Student: The target is an Actinomycetota protein containing a regulator of ribonuclease activity B domain: MWLLDRLRKAPPAPAEADRLMLRQLESLGANLTRPRHVLHFLYFADETHARSAAQAIDRAGYEVTVSPPDDEAGPMWSVRAEATRVVDATTVDAFRSWFERVAAEHTGEYDGWEAAAQP

The starting antibody Fv, numbered sequentially along each chain, is: VH: QVQLQQSGAELVKPGASVKLSCTPSGFGFRRRLIQWVKQRPEQGLEWIGRIIPVYGKIKYDPKFQGKATITADTSSNTAYLQLSSLTSEDTAVYYCASNGPDGINGRAFAYWGQGTTVTVSS VL: DIEMTQSPSSLGVSVGEKVTMSCKSSQNLYNDKKKVNYLAWYQQKPGQSPKLLIYWASKRESGVPDRFTGTGSGTDFTLTISSVKAEDLAVYYCQQSYSSPYTFGAGTKLELK

Predicted starting complex, target first:
């Protein structure tokens, strides 16, 4: 009987975290029907995987930046994708699904998104 | 936009300990650098240290070793600062802060919590 | 430890004036490999948390008005506000992140005349 294991707190599921972020944007006065600057973050253990993912993301129309590890910032290669888009519950579900798939195909991890509160 | 939610104000007696919490909203807790900063009214801003939660990698300013203990719990997406053997010199506002992910802002602290006031009363 | 020295400690201004403040480090903050200076500027308004304005000495953080300009390299850095607005009343801190422990300047307080 492992009821105690079920009582341990867990981080919010990605969909729940996305909804919290959308509510936070609205609480800051964002009109979610208007396009806004969005950043997406992906992480990879090596340069080859980071750059192969970046090519796929670039072909999908994002502005993409690949960054090497920094001793003070962490040991992973990172890929940042940027776009100006409407960000709402539907588009976030689509972005998350797509980025999670791209990250997995290139042996990396999608770590989420941030968006400007003002258009 | 990331928000860092900090625990509420603390009024404590000298010699006690206190544990402050910092919970970033949104994403990337495991790989973000979570920084802790002390601000006394007359002393400006002092960096205490930071943790990279996924690796448990911690650095401290030597001035705070023995005073401060930084931890993180990735199962709850929460970082902690514990202050021990409190004195009046520990009365301050304590901030958590985070670097931008992927080094977008260099090593600068792009996101800040609202601060937690700790008052050590005699 | 890298010591950060800010001047002046306070500065009285009128709305619309150009403001310049100095930050000097005891060691070179330029990283030859990355080609950047690890120097940041923060704004702290009364009762609020610090807010990042400038990183890498001269790059404005997203959403920061272009009246804020950072310049300098190595050990000497400057923050300029080209035309001060009332909402710019704050304390401004520089910070090095070249090496730990990261250190802040003592701040320059901007106040109205």
């Amino acid at each position: 009987m492992w009821l105690l294991d079920r009582l341990r707190k867990a981080p919010p599921a990605p969909a729940e975290a996305d909804r919290l972020m959308l509510r936070q944007l609205e609480s800051l006065g964002a009109n979610l029907t208007r396009p806004r600057h969005v950043l997406h973050f992906l992480y990879f253990a090596d340069e080859t995987h980071a750059r192969s993912a970046a090519q796929a993301i670039d072909r999908a129309g994002y502005e993409v930046t690949v960054s090497p590890p920094d001793d003070e910032a962490g040991p992973m290669w990172s890929v940042r994708a940027e776009a100006t888009r409407v960000v709402d519950a539907t588009t976030v579900d689509a972005f998350r699904s797509w980025f999670e798939r791209v990250a997995a195909e290139h042996t990396g991890e999608y770590d989420g998104w941030e968006a400007a509160a003002q258009p | 936009q990331v928000q860092l939610q900090q625990s509420g104000a603390e009024l404590v007696k000298p010699g006690a300990s206190v544990k402050l919490s910092c919970t970033p909203s949104g994403f990337g807790f495991r790989r973000r650098l979570i920084q802790w900063v002390k601000q006394r009214p007359e002393q400006g801003l002092e960096w205490i240290g930071r943790i990279i939660p996924v690796y448990g990698k911690i650095k401290y300013d030597p001035k705070f070793q023995g005073k401060a203990t930084i931890t993180a719990d990735t199962s709850s997406n929460t970082a902690y600062l514990q202050l021990s053997s409190l004195t009046s010199e520990d009365t301050a506002v304590y901030y958590c802060a985070s670097n931008g992910p992927d080094g977008i802002n260099g090593r600068a602290f792009a996101y800040w919590g609202q601060g937690t006031t700790v008052t050590v009363s005699s | 430890d890298i010591e950060m020295t800010q001047s002046p400690s306070s500065l009285g201004v009128s709305v619309g004036e150009k403001v310049t403040m100095s930050c000097k480090s005891s060691q070179n903050l330029y990283n030859d490999k990355k080609k950047v200076n690890y120097l940041a500027w923060y704004q702290q308004k009364p009762g609020q948390s610090p807010k990042l304005l400038i990183y890498w000495a001269s790059k404005r953080e997203s959403g920061v008005p272009d009246r804020f300009t950072g310049t300098g390299s190595g050990t000497d850095f400057t923050l300029t506000i080209s035309s001060v607005k009332a909402e710019d009343l704050a304390v401004y801190y520089c910070q090095q992140s070249y090496s730990s422990p990261y250190t802040f300047g003592a701040g320059t307080k901007l106040e109205l005349k």

Tutor: All structures and binding changes here are computed, and none has been checked by measurement.

Student: Take H:Gly28Thr + H:Phe29Gln + L:Lys34Tyr, where H: and L: mark the antibody's heavy and light chains and unprefixed residues are the target's. H:Gly28 grazes Asp111, H:Phe29 has no lasting contact, and L:Lys34 skims Pro68, Pro69 and Asp70. Could these swaps tighten the predicted hold?

Tutor: Yes, the modelled hold is tighter, and this becomes the parent. In CDR-H1, H:Thr28 rests against Ala17, Met21 and Trp113, hydrogen bonding to the Trp113 backbone. H:Gln29 lies against Phe41, Asp111 and Gly112 and bonds to Glu114. L:Tyr34 meets Pro68 and bonds to the Pro69 backbone. CDR-H1 seems better seated along the target's strand, though no single swap can take the credit.

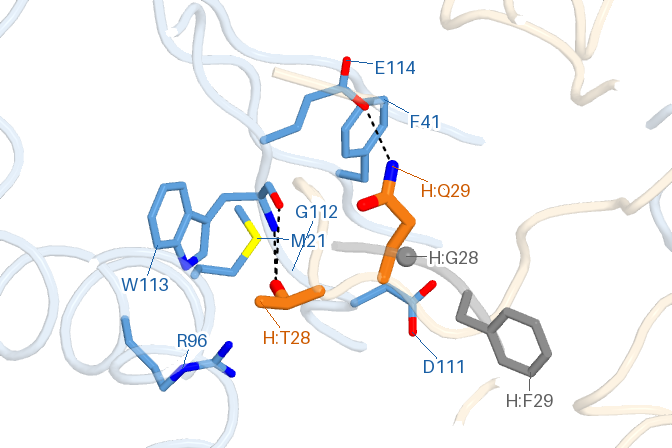
H:Gly28Thr and H:Phe29Gln near Phe41, Asp111, Trp113 and Glu114, with the old binder overlaid on the new pose, old side chains gray, new ones orange and target residues blue. In every panel, a dashed line is a polar contact in that particular model; the discussion ignores those that don't recur across predictions.

Student: L:Tyr38 in CDR-L1 makes no persistent contact. With L:Tyr38Ala, is the binder predicted to be less sticky?

Tutor: No, it is predicted to be stickier, so the swap stays. The alanine makes no lasting contact either, but L:Tyr34 gains a hydrogen bond to Asp70. Removing bulk may let the loop settle differently.

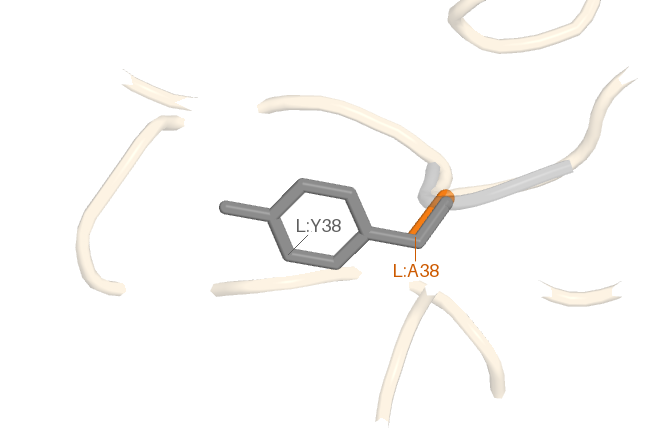
L:Tyr38Ala, with the old binder overlaid on the new pose and no target residue close enough to draw.

Student: H:Arg30 forms salt bridges with Glu109 and Asp111, and a backbone bond to Asp111. How does computed binding shift, if at all, with H:Arg30Tyr?

Tutor: It shifts downward in the prediction, so the parent stands. Tyrosine keeps the backbone bond and reaches Pro11, but both salt bridges go. This acidic patch probably needs a positive partner.

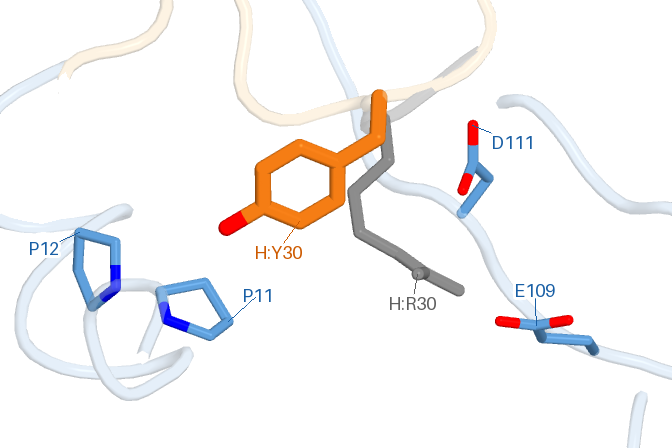
H:Arg30Tyr with Pro11, Pro12, Glu109 and Asp111.

Student: H:Pro101 in CDR-H3 sits against Leu39 and Phe41, its backbone bonding to Arg80. Does H:Pro101Gly make the modelled binder less effective?

Tutor: No, more effective in the model, and we keep it. Glycine trades those contacts for a backbone bond to Tyr43, while H:Tyr111 gains packing with Glu114 and L:Tyr34 with Ser67. Without proline's rigid ring, the loop may find a better fit.

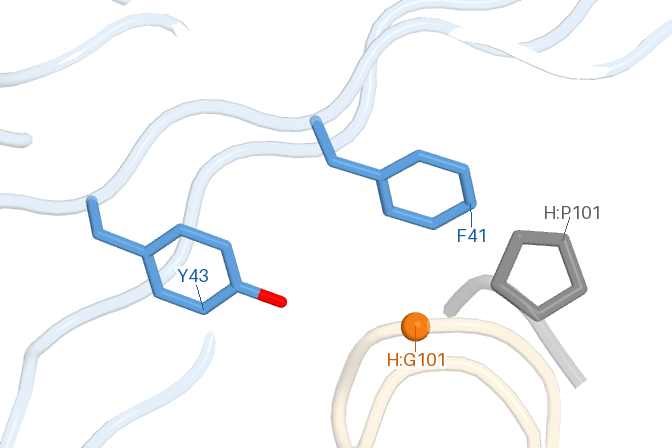
H:Pro101Gly beside Phe41 and Tyr43, with the old binder overlaid on the new pose.

Student: H:Gln29 touches Phe41, Asp111 and Gly112 and bonds to Glu114. Could H:Gln29Leu give a tighter predicted hold?

Tutor: No, the computed hold is much looser, and glutamine remains. Leucine has no stable contact, the pose moves, and H:Gln1 and H:Gln3 lose their bonds to Gln24. Like the original phenylalanine, leucine lacks a hydrogen-bonding side chain, which this site appears to need.

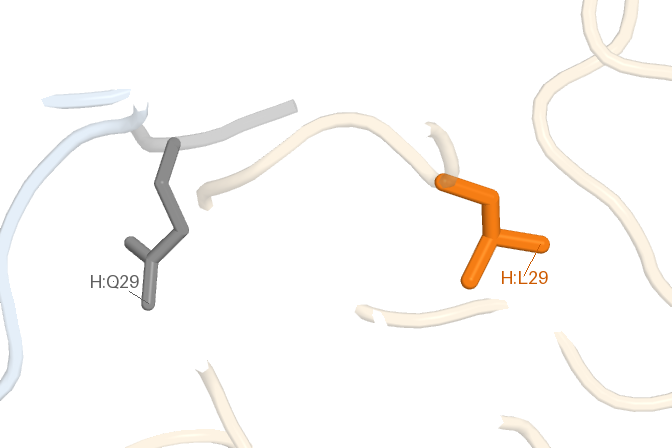
H:Gln29Leu, with the old binder overlaid on the new pose and no target residue within drawing range.

Student: H:Arg31 leans on Tyr43 and forms salt bridges with Glu109 and Asp111. H:Tyr55 touches Gly74 and Pro75, and H:Tyr111 bonds to Glu114. With H:Arg31Thr + H:Tyr55Leu + H:Tyr111Phe, does predicted stickiness fall?

Tutor: Yes, it is expected to be far less sticky, so none is kept. Threonine bonds to Tyr43 and Asp111 but cannot form salt bridges. Leucine meets Leu3 instead, and phenylalanine, lacking the hydroxyl, only brushes Glu114. The lost charge and hydroxyl are plausible causes, but their effects can't be separated here.

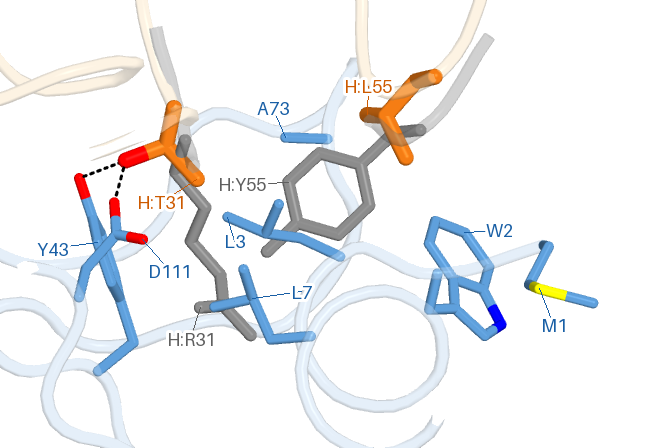
H:Arg31Thr and H:Tyr55Leu with Leu3, Leu7, Tyr43, Ala73 and Asp111.

Student: H:Asp102, paired with Arg80 in the starting design, now just rests on Ser78. Which way does modelled binding move with H:Asp102Leu?

Tutor: The prediction moves upward, giving a new parent. Leucine nestles against Tyr43 and Ala73 and makes a backbone bond to Ser78. H:Asn105 picks up Arg80, though H:Tyr55 leaves Gly74 and Pro75. With the salt bridge already gone, a nonpolar side chain likely suits these neighbours better than an unpaired charge.

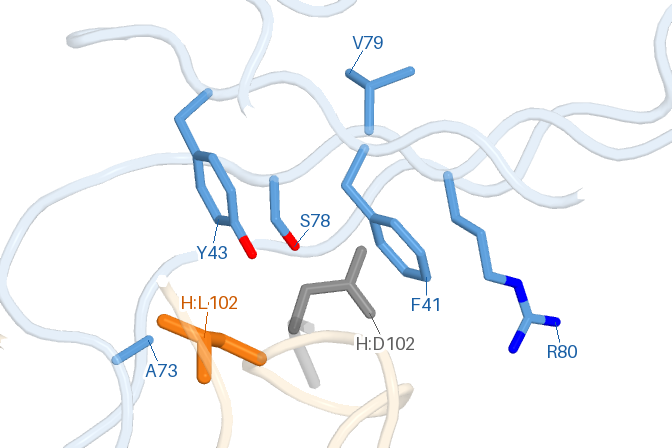
H:Asp102Leu among Phe41, Tyr43, Ala73, Ser78 and Arg80.

Student: L:Tyr102 in CDR-L3 is only in faint contact with Glu72. Is L:Tyr102His predicted to bind less effectively?

Tutor: No, about equally in the model, so the parent is unchanged. Histidine is just as marginal at Glu72, and contacts elsewhere are both gained and lost. The position probably contributes little in this pose.

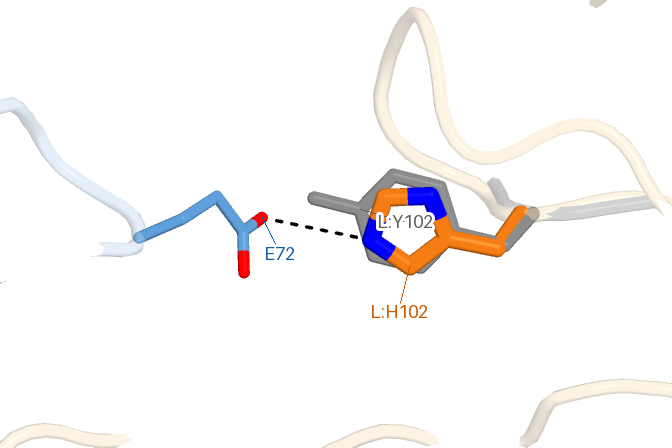
L:Tyr102His next to Glu72.

Student: H:Arg30 still pairs with Glu109 and Asp111. Could H:Arg30Ile tighten the computed hold?

Tutor: No, the predicted hold loosens greatly, and arginine stays. Only the backbone bond to Asp111 survives at that position. The pose changes, and H:Gln1 loses its bonds to Gln24, Ala115 and Ala117. Both uncharged replacements fare worse, which suggests the salt bridges help anchor the loop.

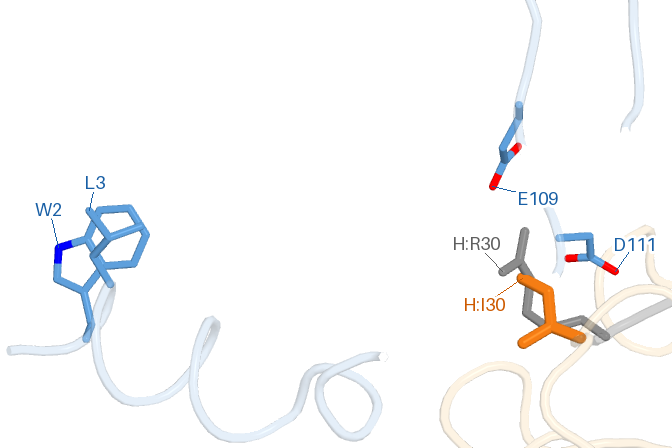
H:Arg30Ile with Trp2, Leu3, Glu109 and Asp111.

Student: H:Gly26 skims Met21, Gln24 and Glu114, and H:Phe27 skims Met21, Trp113 and Glu114. L:Ser62 touches and bonds to His37. With H:Gly26Arg + H:Phe27Leu + L:Ser62Pro, is the modelled binder less sticky?

Tutor: Yes, much less sticky by prediction, so the set is dropped. Arginine reaches Gln24, leucine hardly meets Met21, and proline forfeits the His37 bond. The binder repositions, again breaking the H:Gln1 bonds. Altered loop shapes could be responsible, but no swap can be singled out.

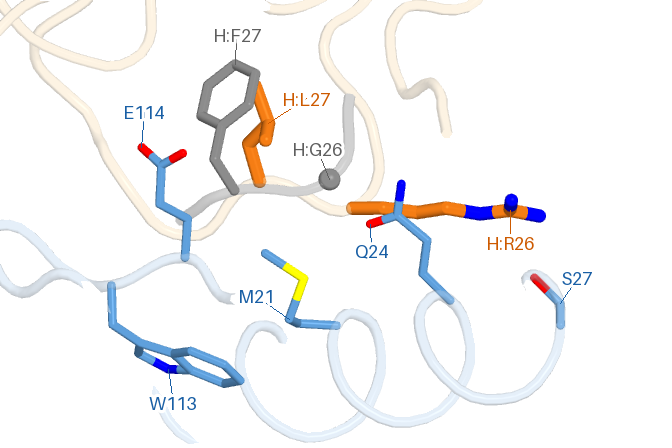
H:Gly26Arg and H:Phe27Leu near Met21, Gln24, Trp113 and Glu114.

Student: H:Gly103 lightly brushes Ser67, Pro68 and Asp70. How does predicted binding shift with H:Gly103Thr?

Tutor: It is expected to stay about level, and the parent stands. Threonine only grazes Ser67, Asp70 and Ser78, and L:Tyr55 loses its bond to Arg80. There seems to be room for a side chain, but little for it to grip.

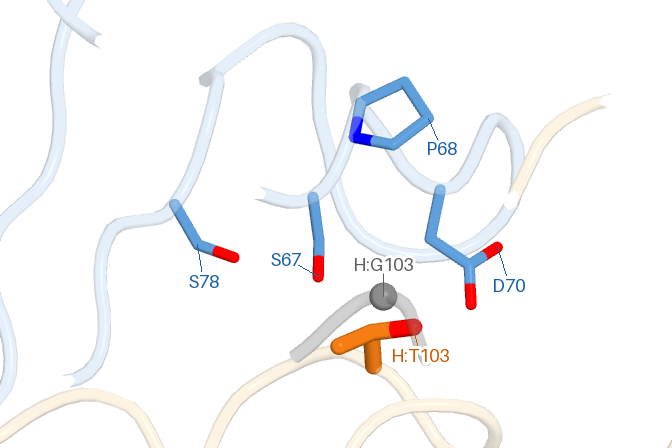
H:Gly103Thr with Ser67, Pro68, Asp70 and Ser78.

Student: At the same lightly engaged glycine, does H:Gly103Asp make the binder less effective in the model?

Tutor: No, computed binding is similar, so glycine remains. Aspartate just skims Ser67. The bonds from L:Tyr55 to Arg80 and L:Ser62 to His37 disappear, and the contacts don't explain why that costs so little.

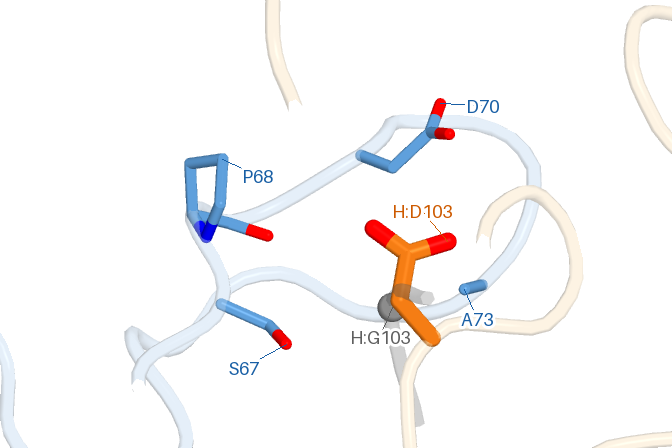
H:Gly103Asp with Ser67, Pro68, Asp70 and Ala73.

Student: H:Tyr111 lies against Glu114 and hydrogen bonds to it. Could H:Tyr111Met give a tighter modelled hold?

Tutor: No, a far looser one is predicted, and tyrosine stays. Methionine scarcely reaches Glu114, H:Val2 loses that residue too, and H:Gln1 gives up its bonds to Gln24 and Ala117. Phenylalanine also lost the Glu114 bond earlier, so the hydroxyl probably matters.

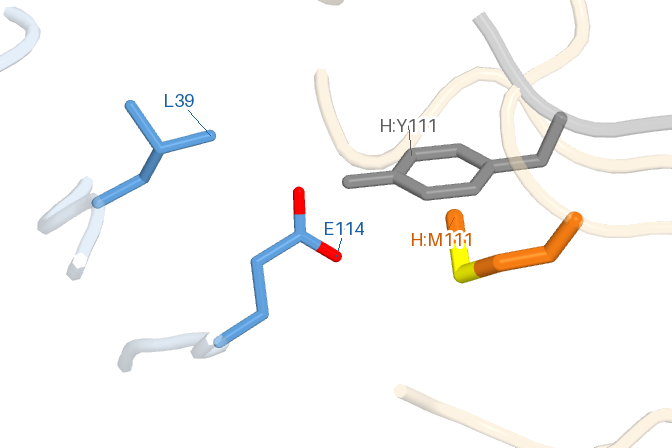
H:Tyr111Met beside Leu39 and Glu114.

Student: In CDR-H2, H:Ile52 grazes Glu72 and Ala73, and H:Pro53 has no lasting contact. H:Leu102 meets Tyr43, Ala73 and Ser78. With H:Ile52Leu + H:Pro53Ala + H:Leu102Glu, does expected stickiness drop?

Tutor: Yes, it is predicted to be less sticky, so the parent stands. H:Leu52 touches Ala73, and H:Ala53 stays out of contact. H:Glu102 keeps Tyr43 but loses Ala73 and the Ser78 bond. That fits the earlier preference for leucine over an acid, though the other swaps may contribute.

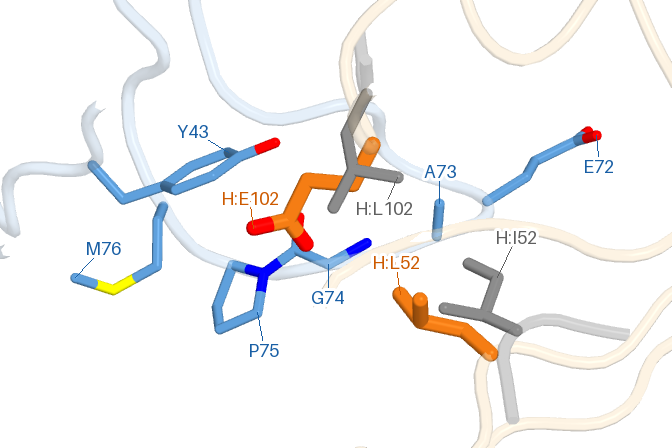
H:Leu102Glu and H:Ile52Leu with Tyr43, Glu72, Ala73 and Pro75.

Student: Which design comes out best overall?

Tutor: The one carrying H:Gly28Thr + H:Phe29Gln + H:Pro101Gly + H:Asp102Leu + L:Lys34Tyr + L:Tyr38Ala. It is predicted to bind far better than the start, with a confidently modelled interface: VH: QVQLQQSGAELVKPGASVKLSCTPSGFTQRRRLIQWVKQRPEQGLEWIGRIIPVYGKIKYDPKFQGKATITADTSSNTAYLQLSSLTSEDTAVYYCASNGGLGINGRAFAYWGQGTTVTVSS VL: DIEMTQSPSSLGVSVGEKVTMSCKSSQNLYNDKYKVNALAWYQQKPGQSPKLLIYWASKRESGVPDRFTGTGSGTDFTLTISSVKAEDLAVYYCQQSYSSPYTFGAGTKLELK

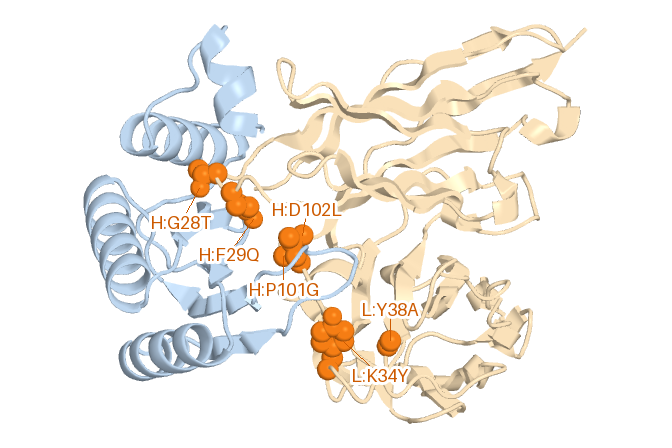
The whole final complex, with the target pale blue, the binder pale orange and side chains that differ from the start as orange spheres.

Student: What does this target want from a binder?

Tutor: The predictions favor positive and hydrogen-bonding side chains along its acidic strand, from Glu109 to Glu114. H:Arg30 and H:Arg31 pair with Glu109 and Asp111, while H:Gln29, H:Arg32 and H:Tyr111 engage Glu114, and H:Thr28 bonds to the Trp113 backbone. Single swaps support H:Gln29, H:Arg30 and H:Tyr111 most directly.

They also favor flexible glycine at H:101, nonpolar leucine at H:102 against Tyr43 and Ala73, and small alanine at L:38. L:Tyr34 covers Pro68, while H:103 and L:102 tolerate the swaps tried. The models argue against nonpolar replacements at H:29, H:30 and H:111, an acid at H:102, and changes that pull the heavy chain's N-terminus away from Gln24 and Ala117.